The target was the bifunctional protein GlmU from Ahrensiaceae.

Target sequence: MIGAIVLAAGRSTRFGEENKLLAEWGGKPLVRHVVDAALASQLDRVVVVTGHEPELVEAALQEGIATIQNYEFREGMAGSIRAGSYRLQGHMHVMVLLGDMPLVTSQHIDRMIAAFDGERIVAATCDGEIGNPVLFPKTQFAPLKCLDGDRGARSLMSENSTITVEIGQAAARDFDTQDELIAHSTGPNTS

Starting binder: SRTRELERRMREIVEEAAARGETQEEAVDAVIDYMQEKYRRGEATPEHMDTAPERAQALYGELN

The predicted pose of the binder on its target:
């Protein structure tokens, strides 16, 4: 059983006054792209972690999707990972996805699932560099929910062999300014 | 105590969910909804939140 935690809790101070996750990209809110990809994949459960403007983010999502709010979203990513784990209800292998990375597709997610052996971390790469998403076996996810998630993940990957799956720019591309969003407004067909 | 009151309420929620024929997943989701509201109001601690899913699963299992 593999569950996903989609991180959608942060503010985008570099995107100006608006919530980046709600900005339209490719005909729908930015956050909707990765959530739709997760829902169309072989993942067994998808949880979206909200924080900043939770009602607005939830309104951008499909009805019935599991959500949970991290009330301390300003304190970093680890709290959001912990909150999401409550809704997954433990004992699952967990893929962590970022809500502002709309180039991740269900095919990328399914390739990562297919590479998973149940024991090793699977990390997406862009040109060999580790990015997101990252799939954690259940035996190695528990330390993340009790520690600083980013630092905990780095430590786990350096201490254990990690399977990598190359997915190109999808692993590295987030949108953190309105100029970047506008430059890619037509999705993968930009020239 | 607050911890004892939260435990009692979690048990009631699980028992009510089971009586409605809900699955363990659905019953645990109902406990998480309750605990999140308590946490928002300052009536539950991070430790209460961390243990609630596993505790709710155990309570559901007791109804076998």
């Amino acid at each position: 059983m593999i569950g996903a935690i989609v991180l959608a809790a942060g503010r985008s101070t570099r995107f100006g006054e608006e919530n980046k996750l709600l900005a339209e990209w490719g005909g729908k809110p930015l956050v909707r792209h990765v959530v739709d990809a997760a829902l169309a994949s072989q993942l067994d459960r998808v949880v979206v972690v909200t924080g900043h403007e939770p009602e607005l983010v939830e309104a951008a999502l499909q009805e019935g999707i599991a959500t949970i709010q991290n009330y301390e979203f300003r304190e970093g990513m680890a709290g959001s990972i912990r909150a999401g784990s409550y809704r997954l209800q433990g004992h699952m292998h967990v893929m962590v996805l970022l809500g502002d990375m709309p180039l991740v597709t269900s095919q990328h997610i399914d390739r990562m699932i297919a590479a998973f052996d149940g024991e090793r971390i699977v990390a997406a790469t862009c040109d060999g560099e580790i990015g997101n998403p990252v799939l954690f076996p259940k035996t190695q996810f528990a330390p993340l929910k009790c520690l600083d998630g980013d630092r905990g993940a780095r430590s786990l990957m350096s201490e254990n062999s990690t399977i990598t799956v190359e997915i190109g720019q999808a692993a590295a591309r987030d949108f953190d300014t309105q100029d970047e969003l506008i430059a890619h407004s037509t999705g993968p067909n930009t020239s | 105590s607050r911890t004892r009151e939260l435990e009692r309420r979690m048990r009631e929620i699980v028992e009510e969910a089971a009586a409605r024929g809900e699955t363990q997943e659905e019953a645990v989701d109902a406990v998480i909804d309750y605990m999140q509201e308590k946490y928002r109001r300052g009536e539950a601690t991070p430790e209460h939140m961390d243990t609630a899913p596993e505790r709710a699963q155990a309570l559901y299992g007791e109804l076998n």

All structures and outcomes here were computed predictions, not laboratory measurements.

## Variant 1

Arg40Trp + Pro53Leu came out far behind the starting design in the prediction. Binder Arg40 had rested against target Tyr71, and binder Pro53 against target Tyr86. With the bulkier replacements, the binder could not be placed reliably, and neither substitution could be blamed alone.

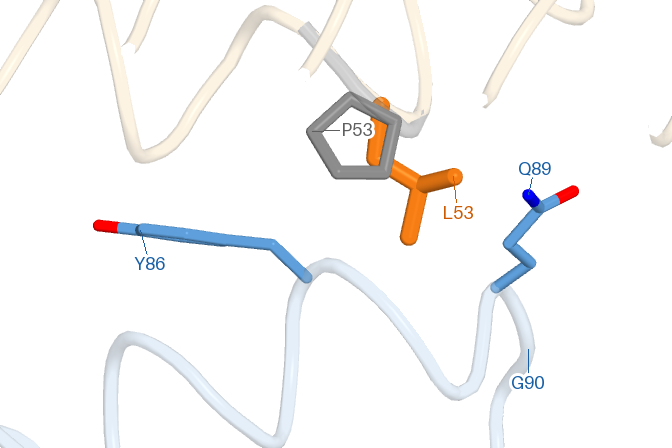
Pro53Leu, with the old side chain in gray, the new one in orange, and target Tyr86, Gln89 and Gly90 in blue. Each close-up shows one of several predicted models, with close polar atoms joined by dashes; some don't hold up in repeat predictions, and the text doesn't count them.

## Variant 2

Ile32Leu lowered predicted affinity. The binder's isoleucine had packed against target Arg87, whereas the leucine variant had no dependable pose. The two side chains are isomers, so the site may be sensitive to where the chain branches.

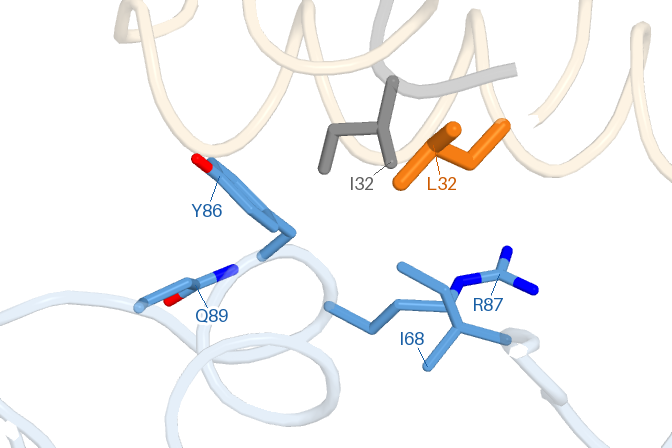
Ile32Leu with target Ile68, Tyr86, Arg87 and Gln89.

## Variant 3

Gln36Arg was predicted to bind much worse. Binder Gln36 had touched target Ile68 and hydrogen-bonded to the backbone of target Gln69. The variant's placement was uncertain, but a long, positive side chain may be poorly tolerated near target Arg87.

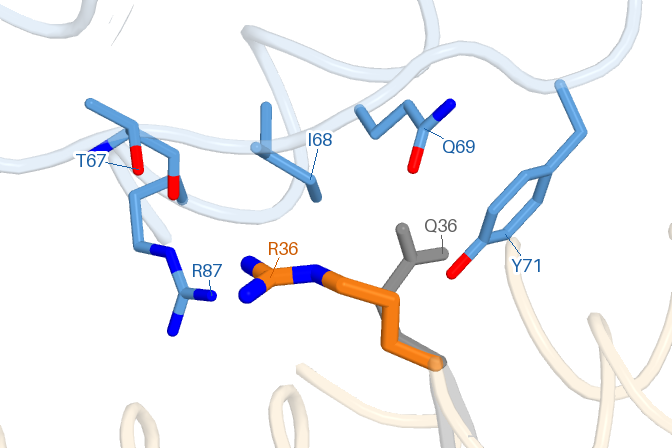
Gln36Arg overlaid on the earlier pose, with target Thr67, Ile68, Gln69, Tyr71 and Arg87.

## Variant 4

With Arg40Glu, predicted affinity was lower. Glutamate still lay against target Tyr71, and packing appeared between binder Ile32 and target Tyr86 and between binder Gln36 and target Tyr71. These contacts did not explain the loss, though a negative charge might be unwelcome near target Glu72.

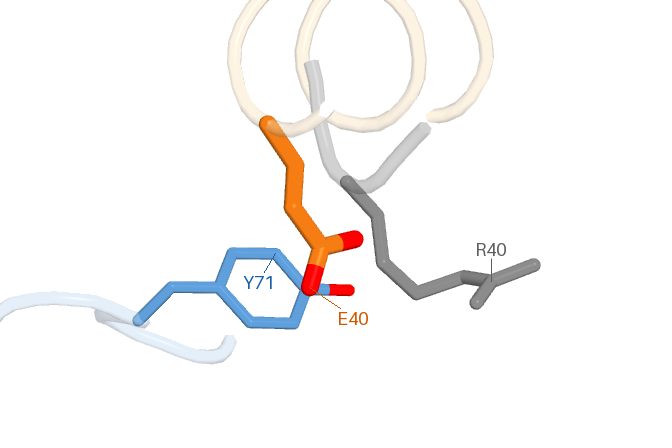
Arg40Glu with target Tyr71.

## Variant 5

Gln57Glu was predicted to stabilize the complex and gave the new working design. On the binder's third helix, Gln57 had hydrogen-bonded to the backbone of target Gln89. Glutamate instead packed against that residue and bonded to the backbone of target Gly90, plausibly because a carboxylate is a good acceptor for a backbone NH. Binder Ile32 gained contact with target Tyr86, while binder Glu25, Val28 and Asp29 lost contacts with target Gln89.

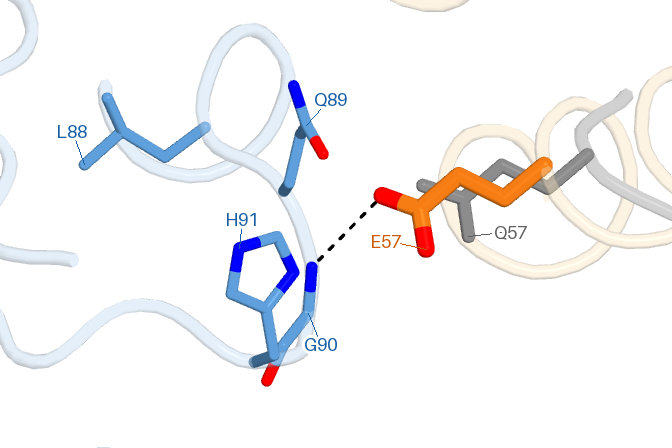
Gln57Glu with target Leu88, Gln89, Gly90 and His91.

## Variant 6

Pro46Leu + Pro53Glu fell far behind the working design in the prediction, leaving no trustworthy pose. Binder Pro46 had only grazed target Tyr86, while Pro53 had packed against it. A carboxylate may be a poor partner for that aromatic ring, although the substitutions were not tested separately.

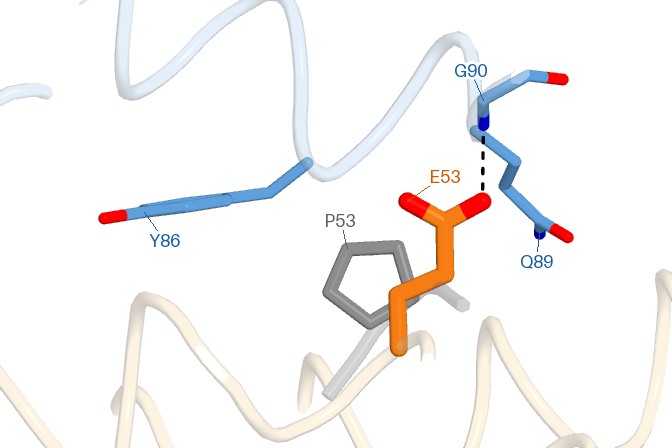
Pro53Glu with target Tyr86, Gln89 and Gly90.

## Variant 7

Glu25Arg + Met49Gln + Asp50Glu was predicted to destabilize the complex severely. Binder Glu25 had formed a salt bridge with target Arg45, which an arginine would be expected to repel. Binder Met49 had packed against target Tyr86, and Asp50 had hydrogen-bonded to it. Without a reliable pose, the loss could not be traced to either patch.

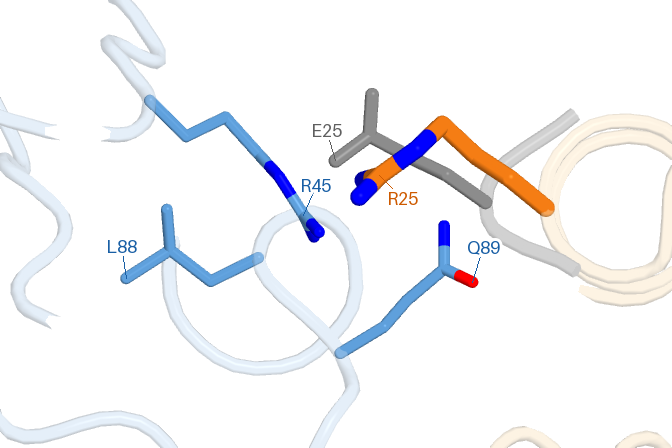
Glu25Arg with target Arg45, Leu88 and Gln89.

## Variant 8

Predicted affinity was much lower for Glu25Arg + Ile32Leu + Glu47Arg, and its binding mode was unresolved. The binder again lost an acidic partner for target Arg45, and Ile32Leu, at a position touching target Tyr86 and Arg87, had already been unfavorable alone. Binder Glu47 had made no consistent target contact.

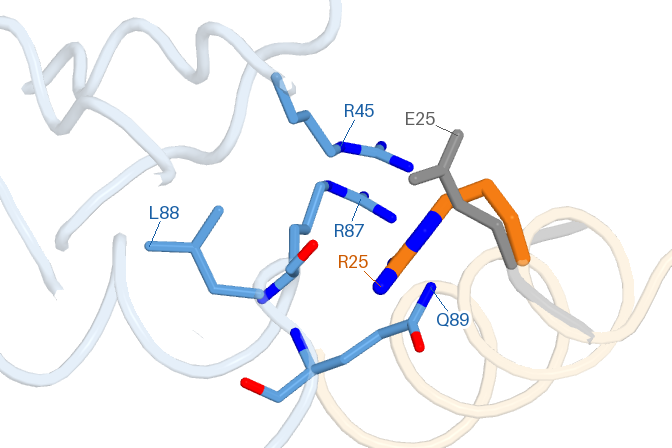
Glu25Arg overlaid on the earlier pose, with target Arg45, Arg87, Leu88 and Gln89.

## Variant 9

Glu25Gln + Gln36Asp + Pro46Gln came out ahead in the prediction, and all three joined Gln57Glu in the working design. Binder Gln25 gave up the salt bridge to target Arg45 but stayed against it, gaining hydrogen bonds to target Gln89 and the backbone of target Arg87. Binder Asp36 kept a hydrogen bond to target Tyr71 and packed there instead of on target Ile68. Binder Gln46 hydrogen-bonded to target Tyr86, which proline had only brushed. Better-matched polar contacts may explain the gain, but no substitution was isolated.

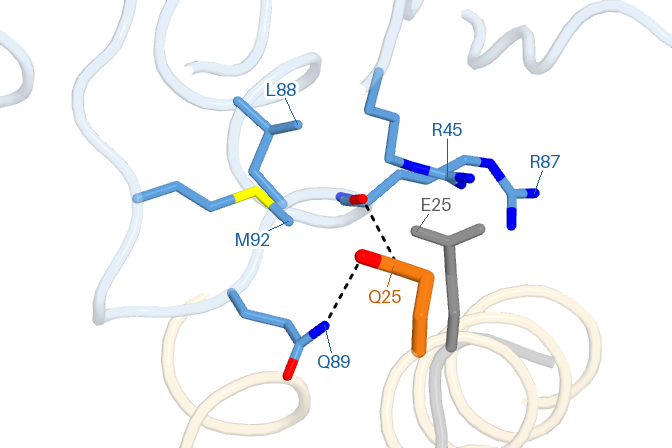
Glu25Gln with target Arg45, Arg87, Leu88, Gln89 and Met92.

## Variant 10

Met49Arg sharply lowered predicted affinity. The binder's methionine had lain against target Tyr86, and the arginine variant found no convincing placement. A flexible, nonpolar side chain probably suits this ring better than a charged group that is costly to remove from water.

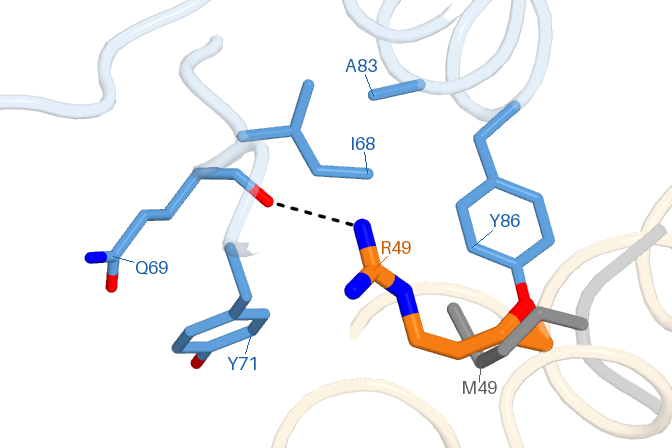
Met49Arg with target Ile68, Gln69, Tyr71, Ala83 and Tyr86.

## Variant 11

Asp33Glu + Asp36Phe was predicted to bind far worse, with no clear docking arrangement. Binder Asp33 had formed a salt bridge with target Arg87, and binder Asp36 a hydrogen bond with target Tyr71. Glutamate moves the charge outward and phenylalanine replaces a small acceptor with a large ring, so either could have spoiled the fit.

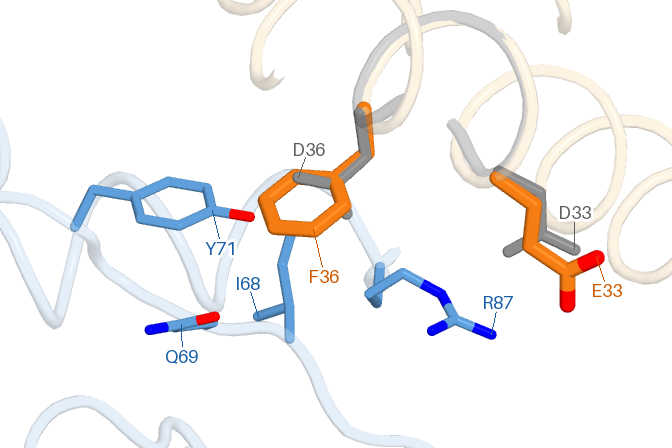
Asp33Glu + Asp36Phe with target Ile68, Gln69, Tyr71 and Arg87.

## Variant 12

The prediction put Asp29Pro + Asp33Leu far behind. Both binder aspartates had formed salt bridges with target Arg87, and Asp29 had also paired with target Arg45. No credible pose emerged. Losing these charges was a likely cause, and proline may also have distorted the binder's second helix.

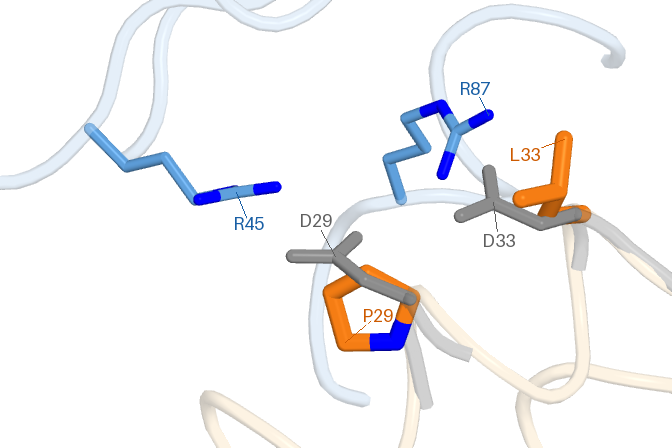
Asp29Pro + Asp33Leu overlaid on the earlier pose, with target Arg45 and Arg87.

## Variant 13

Val28Leu + Pro53Ile + Glu57Leu had much lower predicted affinity. Both new leucines packed against target Gln89, and binder Ile53 retained contact with target Tyr86. However, the hydrogen bond to the target's Gly90 backbone disappeared. Binder Gln25 also left target Arg45 and moved its hydrogen bonds to the backbones of target Tyr86 and Gln89. Nonpolar packing apparently could not replace the earlier polar network.

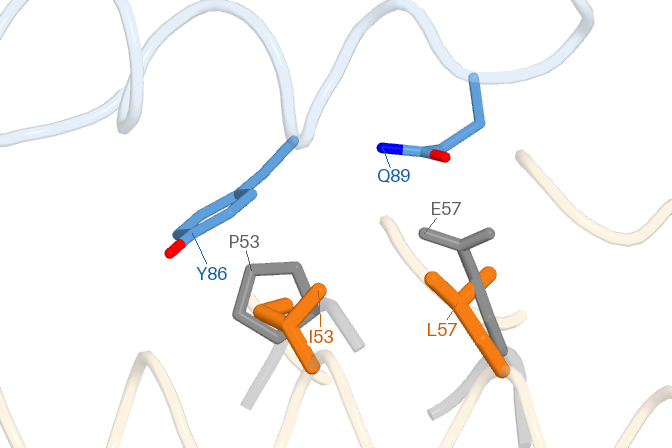
Pro53Ile + Glu57Leu with target Tyr86 and Gln89, the old binder overlaid on the new pose.

## Variant 14

Gln25Ser + Ile32Phe + Glu57Arg greatly destabilized the predicted complex, leaving its geometry uncertain. Serine may have been too short to make glutamine's hydrogen bonds, and phenylalanine too large beside target Tyr86 and Arg87. Arginine's side chain could not replace glutamate as an acceptor at target Gly90. Their separate effects remained unknown.

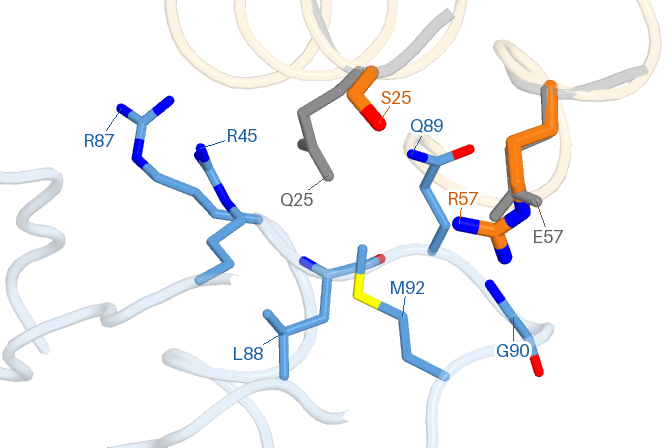
Gln25Ser + Glu57Arg overlaid on the earlier pose, with target Arg45, Arg87, Leu88, Gln89, Gly90 and Met92.

## Variant 15

Gln24Met + Asp29Asn was predicted to bind much worse and could not be positioned with confidence. Binder Gln24 had scarcely reached target Gln89, whereas Asp29 had bridged target Arg45 and Arg87. Neutralizing Asp29 therefore seemed the likelier cause, though it was not tested alone.

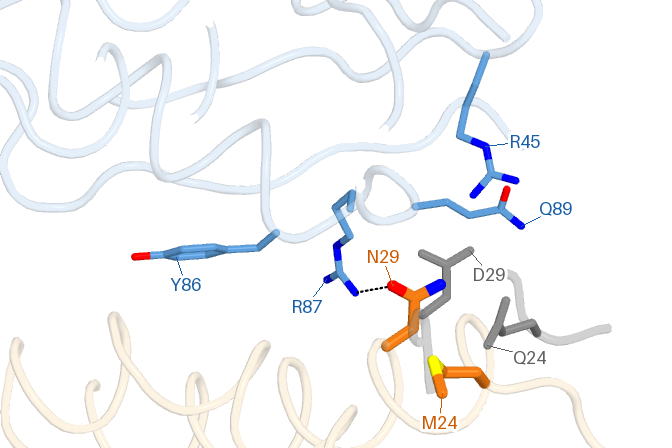
Gln24Met + Asp29Asn with target Arg45, Tyr86, Arg87 and Gln89.

## Variant 16

Predicted affinity was higher with Met10Gln + Arg40Lys, and both entered the working design. Position 10, on the binder's first helix, had no persistent target contact before or after. Lysine packed against target Tyr71 as arginine had, and binder Tyr39 regained packing against target Glu72 that was lost in variant 9. That may have helped, but the contacts did not establish which substitution mattered.

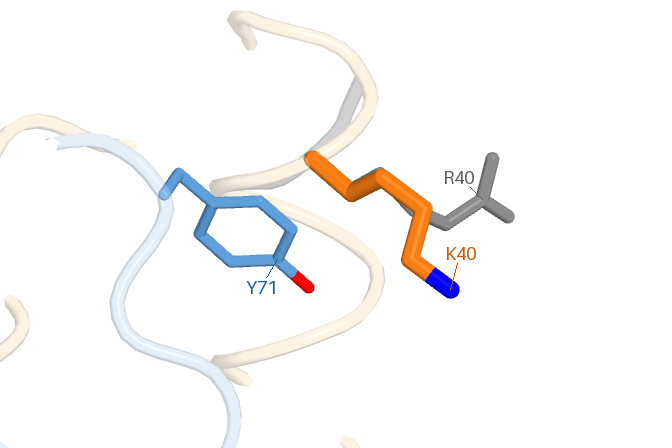
Arg40Lys with target Tyr71.

## Variant 17

Gln25Asp came out far behind in the prediction. Aspartate kept a hydrogen bond to target Gln89 but lost the packing against target Arg45 and Gln89 and the bond to the target's Arg87 backbone. The position seemed to benefit from glutamine's reach and its ability to donate hydrogen bonds.

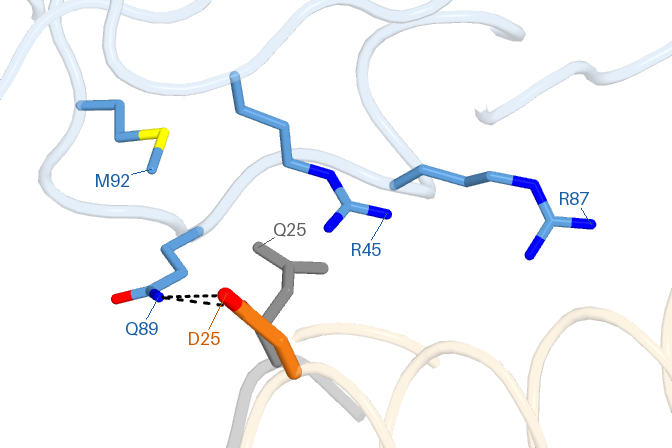
Gln25Asp with target Arg45, Arg87, Gln89 and Met92.

## Variant 18

Asp36Glu was predicted to bind worse. The longer side chain left target Tyr71 to touch target Ile68, hydrogen-bond to the target's Gln69 backbone and form a salt bridge with target Arg87. Binder Tyr39 also lost its packing against target Glu72. The contacts around Tyr71 and Glu72 were apparently worth more than the new ones.

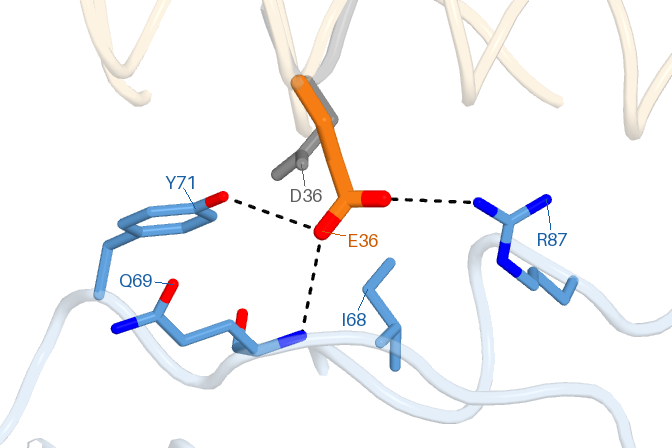
Asp36Glu with target Ile68, Gln69, Tyr71 and Arg87.

## The final design

Variant 16 was the best overall and came out far ahead of the start in the prediction. It carried Met10Gln + Glu25Gln + Gln36Asp + Arg40Lys + Pro46Gln + Gln57Glu, and its interface was modelled with confidence.

Final binder: SRTRELERRQREIVEEAAARGETQQEAVDAVIDYMDEKYKRGEATQEHMDTAPERAEALYGELN

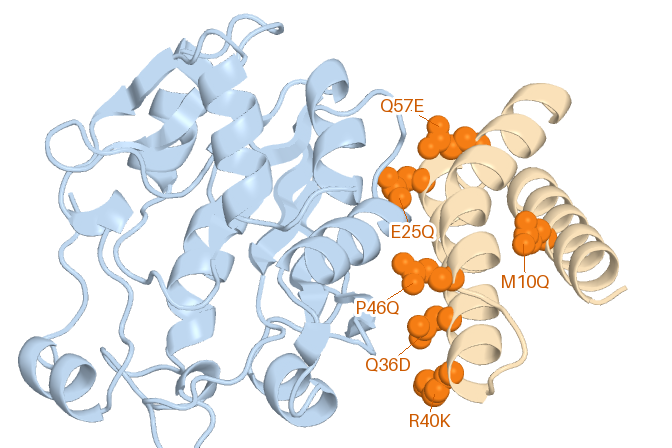
The final complex, with the target in pale blue, the binder in pale orange and side chains that differ from the start as orange spheres.

## What the predictions favored

On the binder's second helix, the predictions favored keeping Asp29 and Asp33 opposite target Arg87, with Asp29 also reaching target Arg45, and the branched Ile32 against target Tyr86 and Arg87. Around target Tyr71 and Glu72, they favored the binder's short Asp36, aromatic Tyr39 and positive Lys40. On the third helix, nonpolar Met49 and Pro53 covered target Tyr86 while Asp50 hydrogen-bonded to it. The target's stretch from Arg87 to Gly90 was best served by binder Gln25 and Glu57, polar side chains long enough to reach its backbone.

Single substitutions argued against aspartate at binder position 25, leucine at 32, arginine or glutamate at 36, glutamate at 40 and arginine at 49. Every variant that altered Asp29, Asp33 or Pro53 was also predicted to bind far worse, although each carried more than one substitution.